Student: The target is an isoleucine patch superfamily enzyme (carbonic anhydrase/acetyltransferase) from Alphaproteobacteria.

Target sequence: MNEADRRSDEARRRLEFLSVEETATLGERGVLLPDPGSVLVSPHVRLEEDVVLWPNVILQASSESRIAIGRGTNLFPGTRIVSSGGAVTIGTGAEIGEEGGFTIKAGPGDTIAIGNGARLLGSGSLTLSNWVGRGAQILGSIRCQNCTLGDGGTYRESDPDERGGVLKGSGVARGIEVPQGHVIQAFGLFSEAVMRRQSYFHPKG

Starting nanobody, numbered sequentially along the chain: QVQLQESGGGLVQAGGSLRLSCAASGNIDGIDAMGWYRQAPGKEREFVAAIVDETFTYYADSVKGRFTISRDNAKNTVYLQMNSLKPEDTAVYYCASLVQGYWGQGTQVTVSS

Structure prediction before any mutation:
Amino acid sequence: MNEADRRSDEARRRLEFLSVEETATLGERGVLLPDPGSVLVSPHVRLEEDVVLWPNVILQASSESRIAIGRGTNLFPGTRIVSSGGAVTIGTGAEIGEEGGFTIKAGPGDTIAIGNGARLLGSGSLTLSNWVGRGAQILGSIRCQNCTLGDGGTYRESDPDERGGVLKGSGVARGIEVPQGHVIQAFGLFSEAVMRRQSYFHPKG
Amino acid sequence: QVQLQESGGGLVQAGGSLRLSCAASGNIDGIDAMGWYRQAPGKEREFVAAIVDETFTYYADSVKGRFTISRDNAKNTVYLQMNSLKPEDTAVYYCASLVQGYWGQGTQVTVSS
Repeated sequence: MNEADRRSDEARRRLEFLSVEETATLGERGVLLPDPGSVLVSPHVRLEEDVVLWPNVILQASSESRIAIGRGTNLFPGTRIVSSGGAVTIGTGAEIGEEGGFTIKAGPGDTIAIGNGARLLGSGSLTLSNWVGRGAQILGSIRCQNCTLGDGGTYRESDPDERGGVLKGSGVARGIEVPQGHVIQAFGLFSEAVMRRQSYFHPKG
Repeated sequence: QVQLQESGGGLVQAGGSLRLSCAASGNIDGIDAMGWYRQAPGKEREFVAAIVDETFTYYADSVKGRFTISRDNAKNTVYLQMNSLKPEDTAVYYCASLVQGYWGQGTQVTVSS
């Protein structure tokens, strides 16, 4: 073990992540990790078989929170999932973080559920509580808070009206509900935007 | 295919208790989060409680300390014990298999002052 490996494991330990070797041993449970040295995983994260952890993935769960990821789900590079007092549950065969990663953060009392075969791409985020249904999609840099996307088939379903709900575009989606077979496509124009005090988004109490 | 059926709703006076049950017909994946949501008339559906792996439970701040979610895998049933009920708890309560995407029909809970 060289000096760089020792420094990495010391930092991992102080931040409560698995060591590089412990991360690599996730492969004994059928997790696929092409580059264990680039991946950070907390000890309490539950990973089923055939989950793929691409390079630069971060899975961070405090001892009183949960991250659970079902069989065959792909977490693409740059994806960061954090649970600190909340729960993140991801089903089977989901595809998360194509085109720049995806951020999922569950704070105290938050519940984020991502259904089987869901697809999240474009460097967006989920914070607060969200339900991304089976086969649903988020396509773009969209900050989602308290959203519900209805269950349906994946993007491979030949009938688009049978697919899960879809958000497409960029911006902020707060309290949005998209039923099966439906899509909201929205883009923000800063020239038409409304300036607000920060307390509009972060109530003081 | 899974079907969820809630029971145990009804009319109760403030300060009282109710226990909701959610019976599932079919396989519920053990990794799935089972949860309760509620919706009052004219309001958005809101999270109440969730349970993962029979071990991890999560509650909305408004019900923490008063409500308890539990799960009996042998009976394929999820429960919500609701104590110290308040009029603002009045709503239709829905059981859900959050990852697989199944919802019950809902059960009405009415708390009179």

Tutor: Every structure and binding outcome here is a prediction, with no experimental measurement behind it.

Student: Do Gly101Ala and Tyr102Arg, in the binder's CDR3, weaken predicted binding?

Tutor: Yes, they do. Neither original residue keeps a steady hold on the target, yet the variant has no reliable docking position, so lost contacts don't explain it. We keep the starting design as the parent sequence.

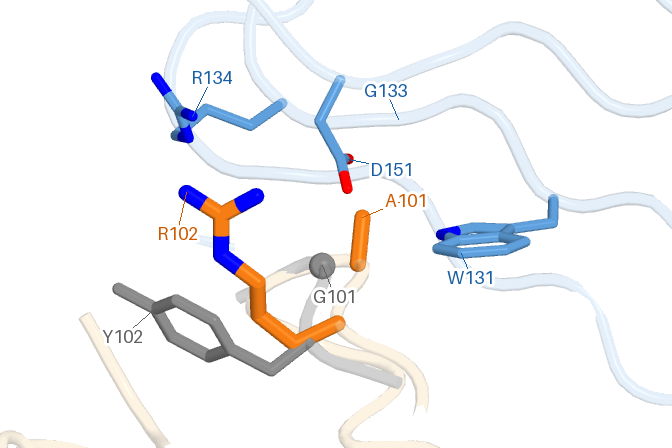
Gly101Ala and Tyr102Arg are overlaid on the parent's pose near target Trp131, Arg134 and Asp151, with old side chains gray, new ones orange and target residues blue. These views use one predicted model apiece and draw its polar contacts as dashes; the text follows the consensus of the predictions, so the two can differ.

Student: Are Ile31Asp in CDR1 and Val99Asn in CDR3 bad news for binding?

Tutor: No, good news: predicted binding rises. Ile31 rests against target Arg46 and Ala68. Asp31 keeps those contacts, adds salt bridges to Arg46 and Arg66, and hydrogen-bonds to Thr89 through backbone. Val99 lies against target Thr89 and Gly91, whereas Asn99 hydrogen-bonds to the backbone of Thr89 and Ile114 and makes a backbone-to-backbone bond with Asn116.

Both changes plausibly satisfy polar groups that a hydrocarbon side chain cannot, though we can't divide the credit. Both enter the parent sequence.

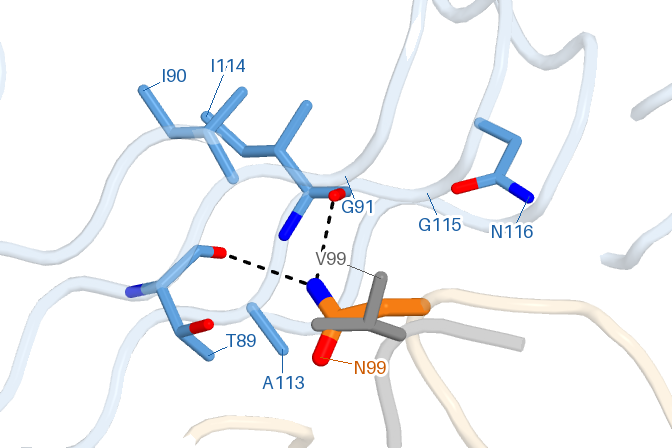
Val99Asn is shown with target Thr89, Gly91, Ile114 and Asn116.

Student: Pick the word for predicted binding with Phe56Arg and Tyr58Phe in CDR2: stronger or weaker?

Tutor: Weaker, by a lot. The binder's Phe56 spreads across target Glu64, Ser65, Arg66, Gly86 and Ala87, while Tyr58 touches Ser129. The variant has no dependable pose. Arginine would replace a flat ring with a positive charge beside Arg66, a possible clash, but Tyr58 also loses its hydroxyl.

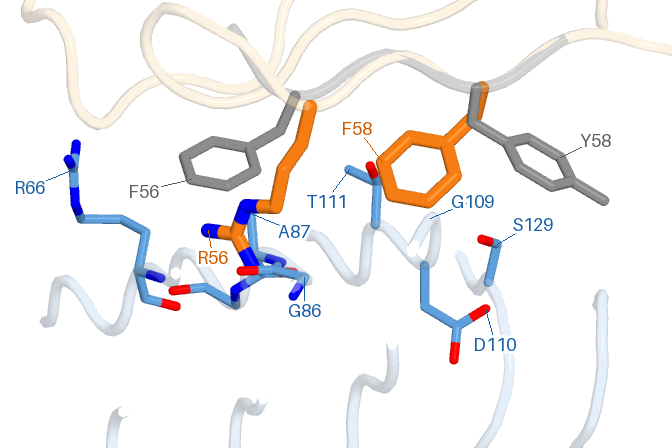
Phe56Arg and Tyr58Phe are overlaid on the parent's pose near target Arg66, Ala87 and Ser129.

Student: If we introduce Tyr58Phe with Gly101Tyr, should we expect the binder to improve?

Tutor: No, expect a steep decline. In the parent, Tyr58 meets target Ser129 and Gly101 only grazes Arg134 and Asp151. The variant's placement is uncertain. A large ring replacing glycine could crowd the loop or restrict its backbone, although the missing hydroxyl at 58 may also matter.

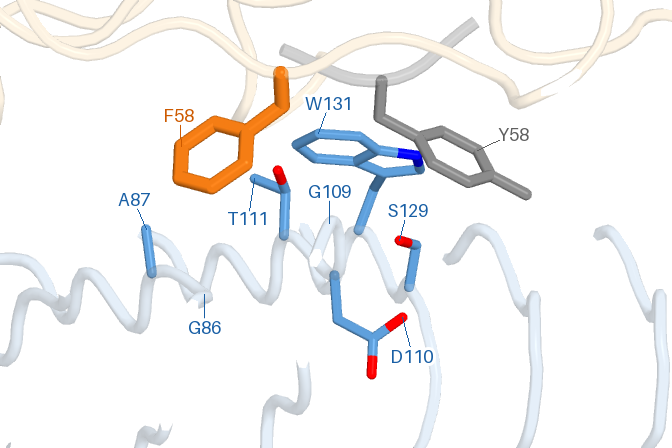
Tyr58Phe is shown with target Thr111, Ser129 and Trp131.

Student: True or false: Tyr58Lys with Leu98Glu would outperform the parent sequence in binding the target.

Tutor: False, it is predicted to underperform badly. Leu98, in CDR3, nestles against target Ala113 and Trp131, and glutamate would bring a charge to that nonpolar patch. Lysine also removes the ring beside target Ser129. Either could explain why no convincing complex emerges.

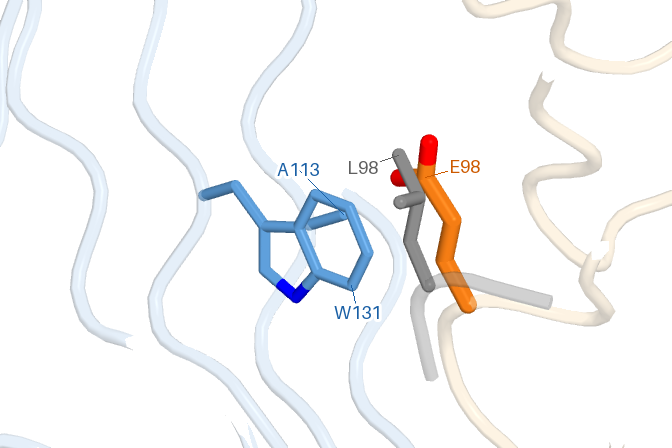
Leu98Glu is shown with target Ala113 and Trp131.

Student: Do Thr57Leu and Asn99Ile weaken predicted binding?

Tutor: Yes, severely. Thr57, in CDR2, merely brushes target Gly109 and Thr111, but Asn99 bonds to the backbone of Thr89 and Ile114. Isoleucine has no amide to make such bonds, which makes it the likelier cause of the unsettled docking, though it isn't tested alone.

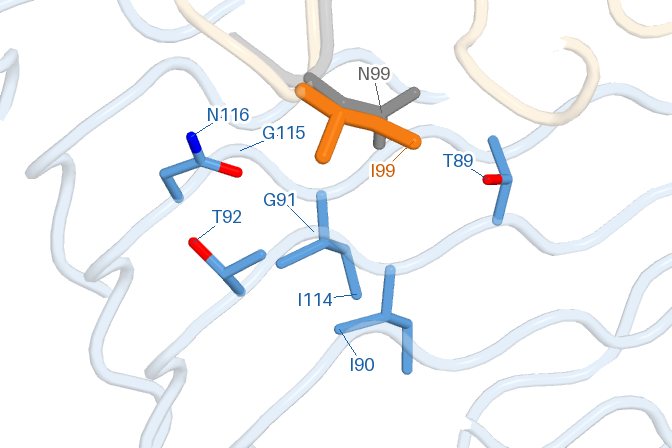
Asn99Ile is overlaid on the parent's pose near target Thr89, Ile114 and Asn116.

Student: Is pairing Tyr58Phe with Leu98Glu bad news?

Tutor: Yes, predicted binding suffers heavily, and no trustworthy pose is found. Keeping a ring at 58, beside target Ser129, doesn't rescue the Glu98 variant. That fits the idea that target Ala113 and Trp131 need a nonpolar partner, but phenylalanine may carry its own cost.

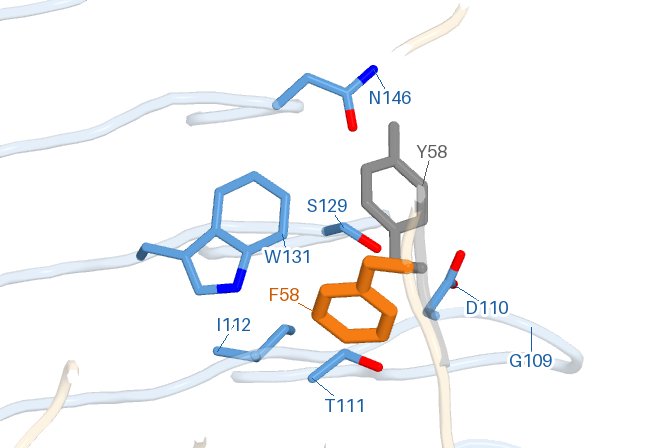
Tyr58Phe is overlaid on the parent's pose near target Thr111, Ser129 and Trp131.

Student: With Tyr58Phe and Gly101Thr, is predicted binding stronger or weaker?

Tutor: Much weaker, without a settled pose. Threonine adds a branched side chain where glycine skims target Arg134 and Asp151, and the ring by Ser129 again loses its hydroxyl. Every Tyr58Phe variant so far fares poorly, but each carries another change, so we can't single it out.

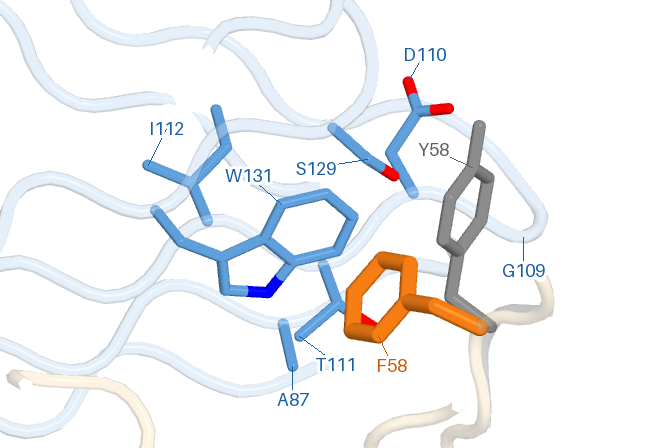
Tyr58Phe is overlaid on the parent's pose near target Asp110, Thr111 and Ser129.

Student: If we introduce Thr57Gln and Leu98Ile, should we expect improvement?

Tutor: Yes, a large improvement is expected. Gln57 gives up threonine's faint contacts, and Ile98 stays against target Trp131 but leaves Ala113. The pose shifts, bringing binder Ala33 onto target Thr89 and framework Phe47 onto Thr111. Binder Asp29 moves away from the like-charged target Glu48, while Asp31 approaches it and loses its salt bridge to Arg66.

Isoleucine keeps position 98 nonpolar with a different shape, which may help reseat the binder, but these mixed contacts don't fully explain the gain. Both changes carry forward.

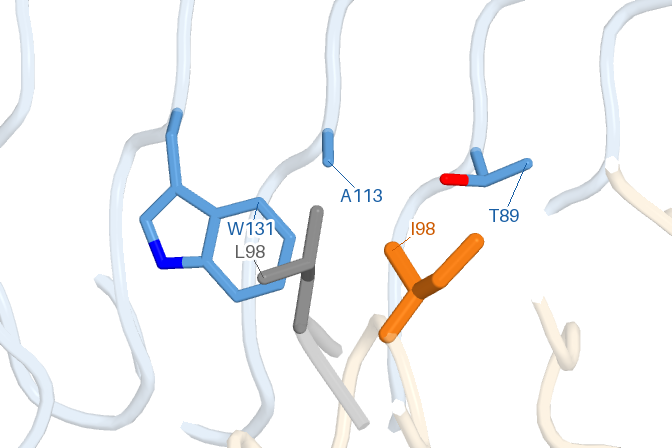
Leu98Ile is shown with target Thr89, Ala113 and Trp131.

Student: True or false: Asp29Asn with Gln100His would outperform this new parent.

Tutor: False, it is predicted to fall far short. Asp29, in CDR1, has no persistent contact here, while Gln100, in CDR3, has a backbone hydrogen bond with target Arg134. The variant can't be placed reliably. Histidine might disturb the loop, but the contacts offer no clear cause.

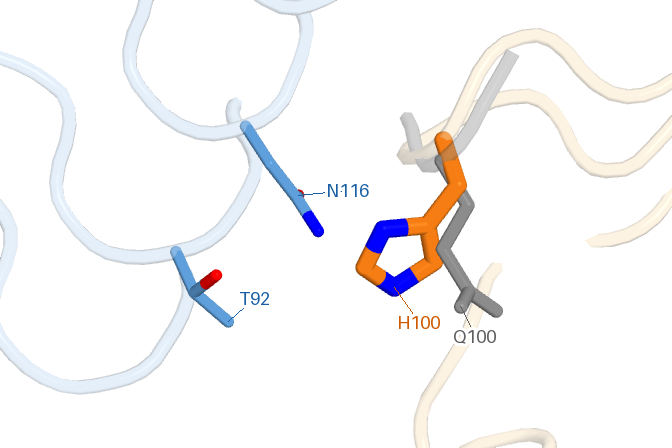
Gln100His is overlaid on the parent's pose near target Thr92 and Asn116.

Student: Do Asn99Tyr and Tyr102Glu weaken predicted binding?

Tutor: Yes, sharply. Asn99 now bonds to target Thr89's side chain as well as the backbone of Thr89, Ile114 and Asn116, and sits close against Gly91. A tyrosine ring probably can't reproduce that fit. Tyr102 has only glancing contact with target Arg134, and offering it a negative charge doesn't yield a credible pose.

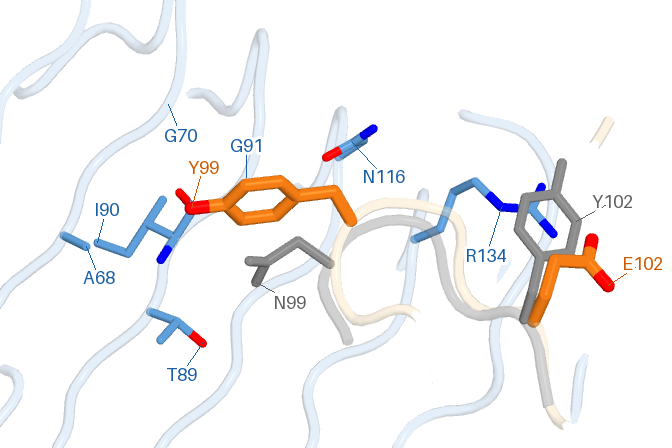
Asn99Tyr and Tyr102Glu are overlaid on the parent's pose near target Thr89, Gly91, Asn116 and Arg134.

Student: Is going back with Ile98Leu and Asn99Val bad news?

Tutor: Yes, predicted binding drops a long way, and the docking becomes uncertain. Leucine alters the shape facing target Trp131, and valine removes the amide that bonds to Thr89 and Ile114. Both occur in the starting design, so they aren't impossible here, but this parent appears to depend on at least one of their replacements.

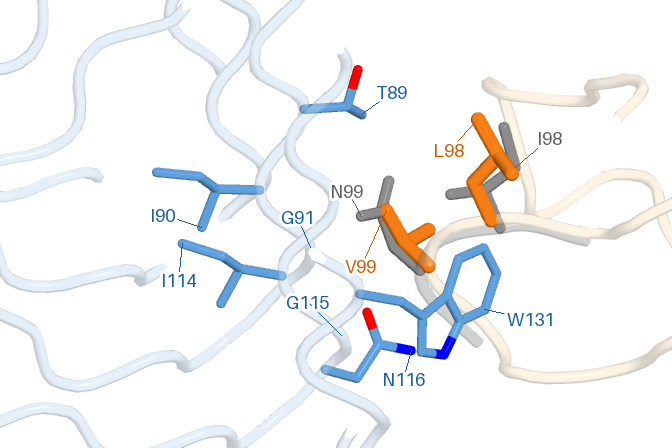
Ile98Leu and Asn99Val are shown with target Thr89, Ile114 and Trp131.

Student: Stronger or weaker with Asp31Glu and Asn99Gln?

Tutor: Far weaker in the prediction, with no well-defined pose. Each change keeps the functional group and adds a carbon. Asp31 already lies against the negative target Glu48, and a longer acid might worsen the repulsion. Gln99 might overshoot the backbone groups of target Thr89 and Ile114. Matching chemistry seems insufficient without matching reach.

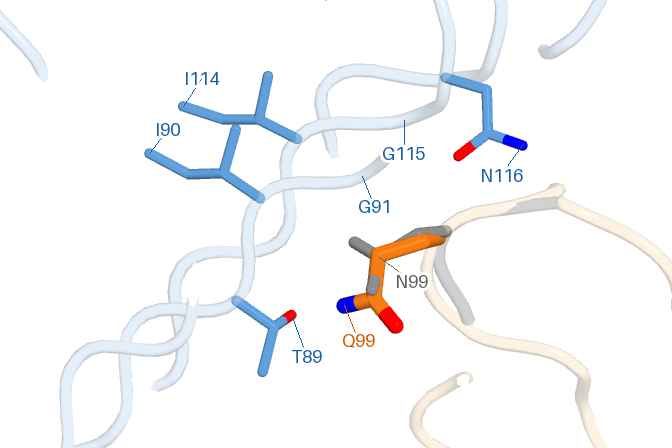
Asn99Gln is overlaid on the parent's pose near target Thr89, Ile114 and Asn116.

Student: If we introduce Thr55Arg and Phe56Leu in CDR2, should we expect improvement?

Tutor: No, expect a major decline. Thr55 hydrogen-bonds to target Arg66, and Phe56 leans on Glu64, Ser65 and Arg66. The changes replace that bonding partner with a like charge and the ring with a smaller surface. Either could account for the lack of a dependable pose.

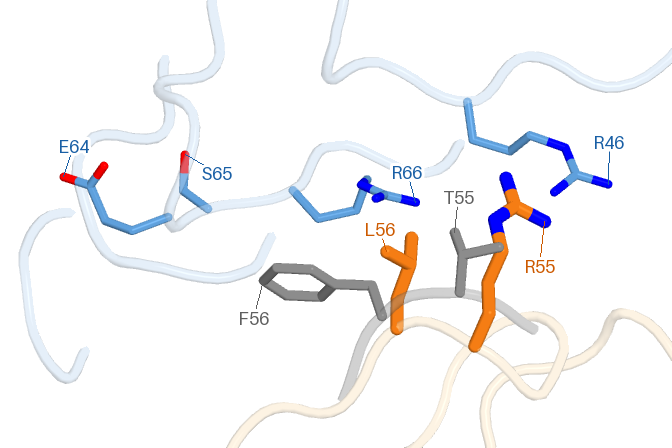
Thr55Arg and Phe56Leu are overlaid on the parent's pose near target Arg46, Glu64, Ser65 and Arg66.

Student: True or false: Asp29Arg with Tyr58His would outperform the parent sequence.

Tutor: False, it is predicted to underperform. Where Asp29 has no steady partner, Arg29 gains a salt bridge to target Glu48, but also nears the positive Arg71. In this parent, Tyr58 hydrogen-bonds to the backbone of target Gly85, Gly109 and Asp110 and rests on Gly86, Ala87 and Thr111. His58 instead bonds to Ser129 and touches Trp131. Binder Thr55 also loses its bond to Arg66. The new contacts apparently don't repay the losses.

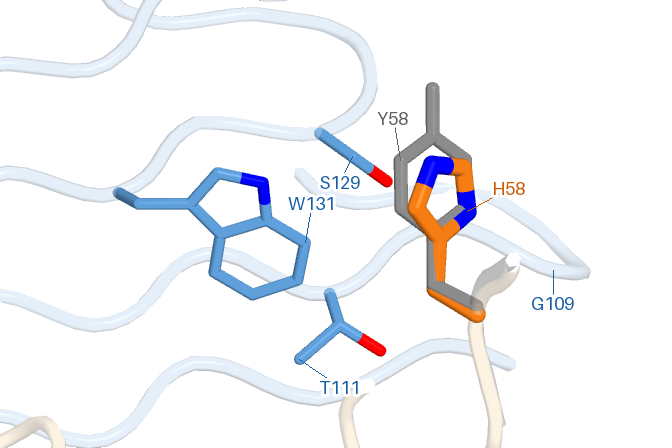
Tyr58His is shown with the parent laid onto the new pose, near target Gly109, Thr111, Ser129 and Trp131.

Student: Do Gln57Thr and Tyr58Ser weaken predicted binding?

Tutor: No, they strengthen it. Thr57 regains light contact around target Gly109 to Thr111. Ser58 gives up tyrosine's backbone bonds, but sits against target Asp110 and Thr111 and hydrogen-bonds to the latter. The pose shifts again: binder Asp31 leaves Glu48, recovers its salt bridge to Arg66 and meets Ala68, although Asp29 drifts back toward Glu48.

A smaller side chain at 58 may permit this seating, though the restored threonine could contribute. Both join the parent sequence.

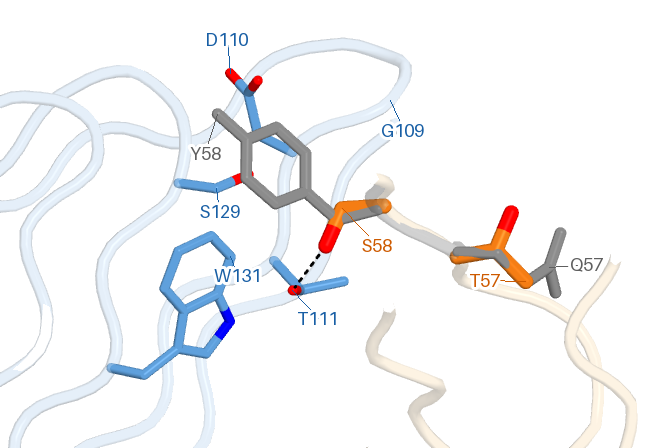
Gln57Thr and Tyr58Ser are shown with the parent laid onto the new pose, near target Gly109, Asp110 and Thr111.

Student: Are Val52Leu and Phe56Tyr, both in CDR2, bad news?

Tutor: Yes, predicted binding suffers greatly, and the binder finds no clear placement. Val52 fits against target Ala87 and Thr89, and Phe56 covers Glu64 to Arg66, Gly86 and Ala87. Both replacements are slightly larger, so crowding around Ala87 is a plausible cause.

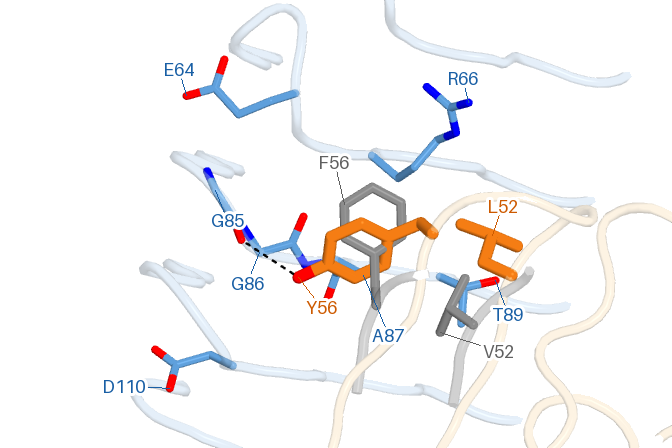
Val52Leu and Phe56Tyr are shown with target Glu64, Arg66, Ala87 and Thr89.

Student: Which design comes out best overall?

Tutor: The one from the Gln57Thr and Tyr58Ser round. It differs from the start by Ile31Asp, Tyr58Ser, Leu98Ile and Val99Asn, has a confidently modelled interface, and is predicted to bind far better.

Final sequence: QVQLQESGGGLVQAGGSLRLSCAASGNIDGDDAMGWYRQAPGKEREFVAAIVDETFTSYADSVKGRFTISRDNAKNTVYLQMNSLKPEDTAVYYCASINQGYWGQGTQVTVSS

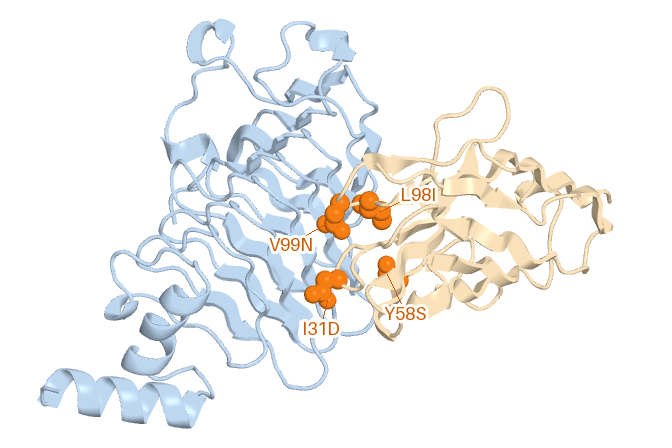
The final complex shows the target in pale blue, the binder in pale orange and the side chains that differ from the start as orange spheres.

Student: So what does this target want from a binder?

Tutor: The predictions favor short acidic side chains facing its arginines: binder Asp31 pairs with Arg46 and Arg66, and Asp53 with Arg66. They favor asparagine at 99, bonding along target Thr89, Ile114 and Asn116, and a small hydroxyl at 58 for Thr111.

The nonpolar contacts appear to need a close fit: binder Val52 against Ala87 and Thr89, Phe56 across Glu64 to Arg66, and Ile98 against Ala113 and Trp131. Binder Phe47 and Ala50 also cover that tryptophan, while framework Tyr37 and Trp103 reach target Thr148 and Asp151.

They disfavor a negative charge at 98, positive charges at 55 or 56, extra bulk at 52 or 101, and every tested replacement of Phe56 or Asn99. Because the changes all come in pairs, these preferences for individual positions remain inferences.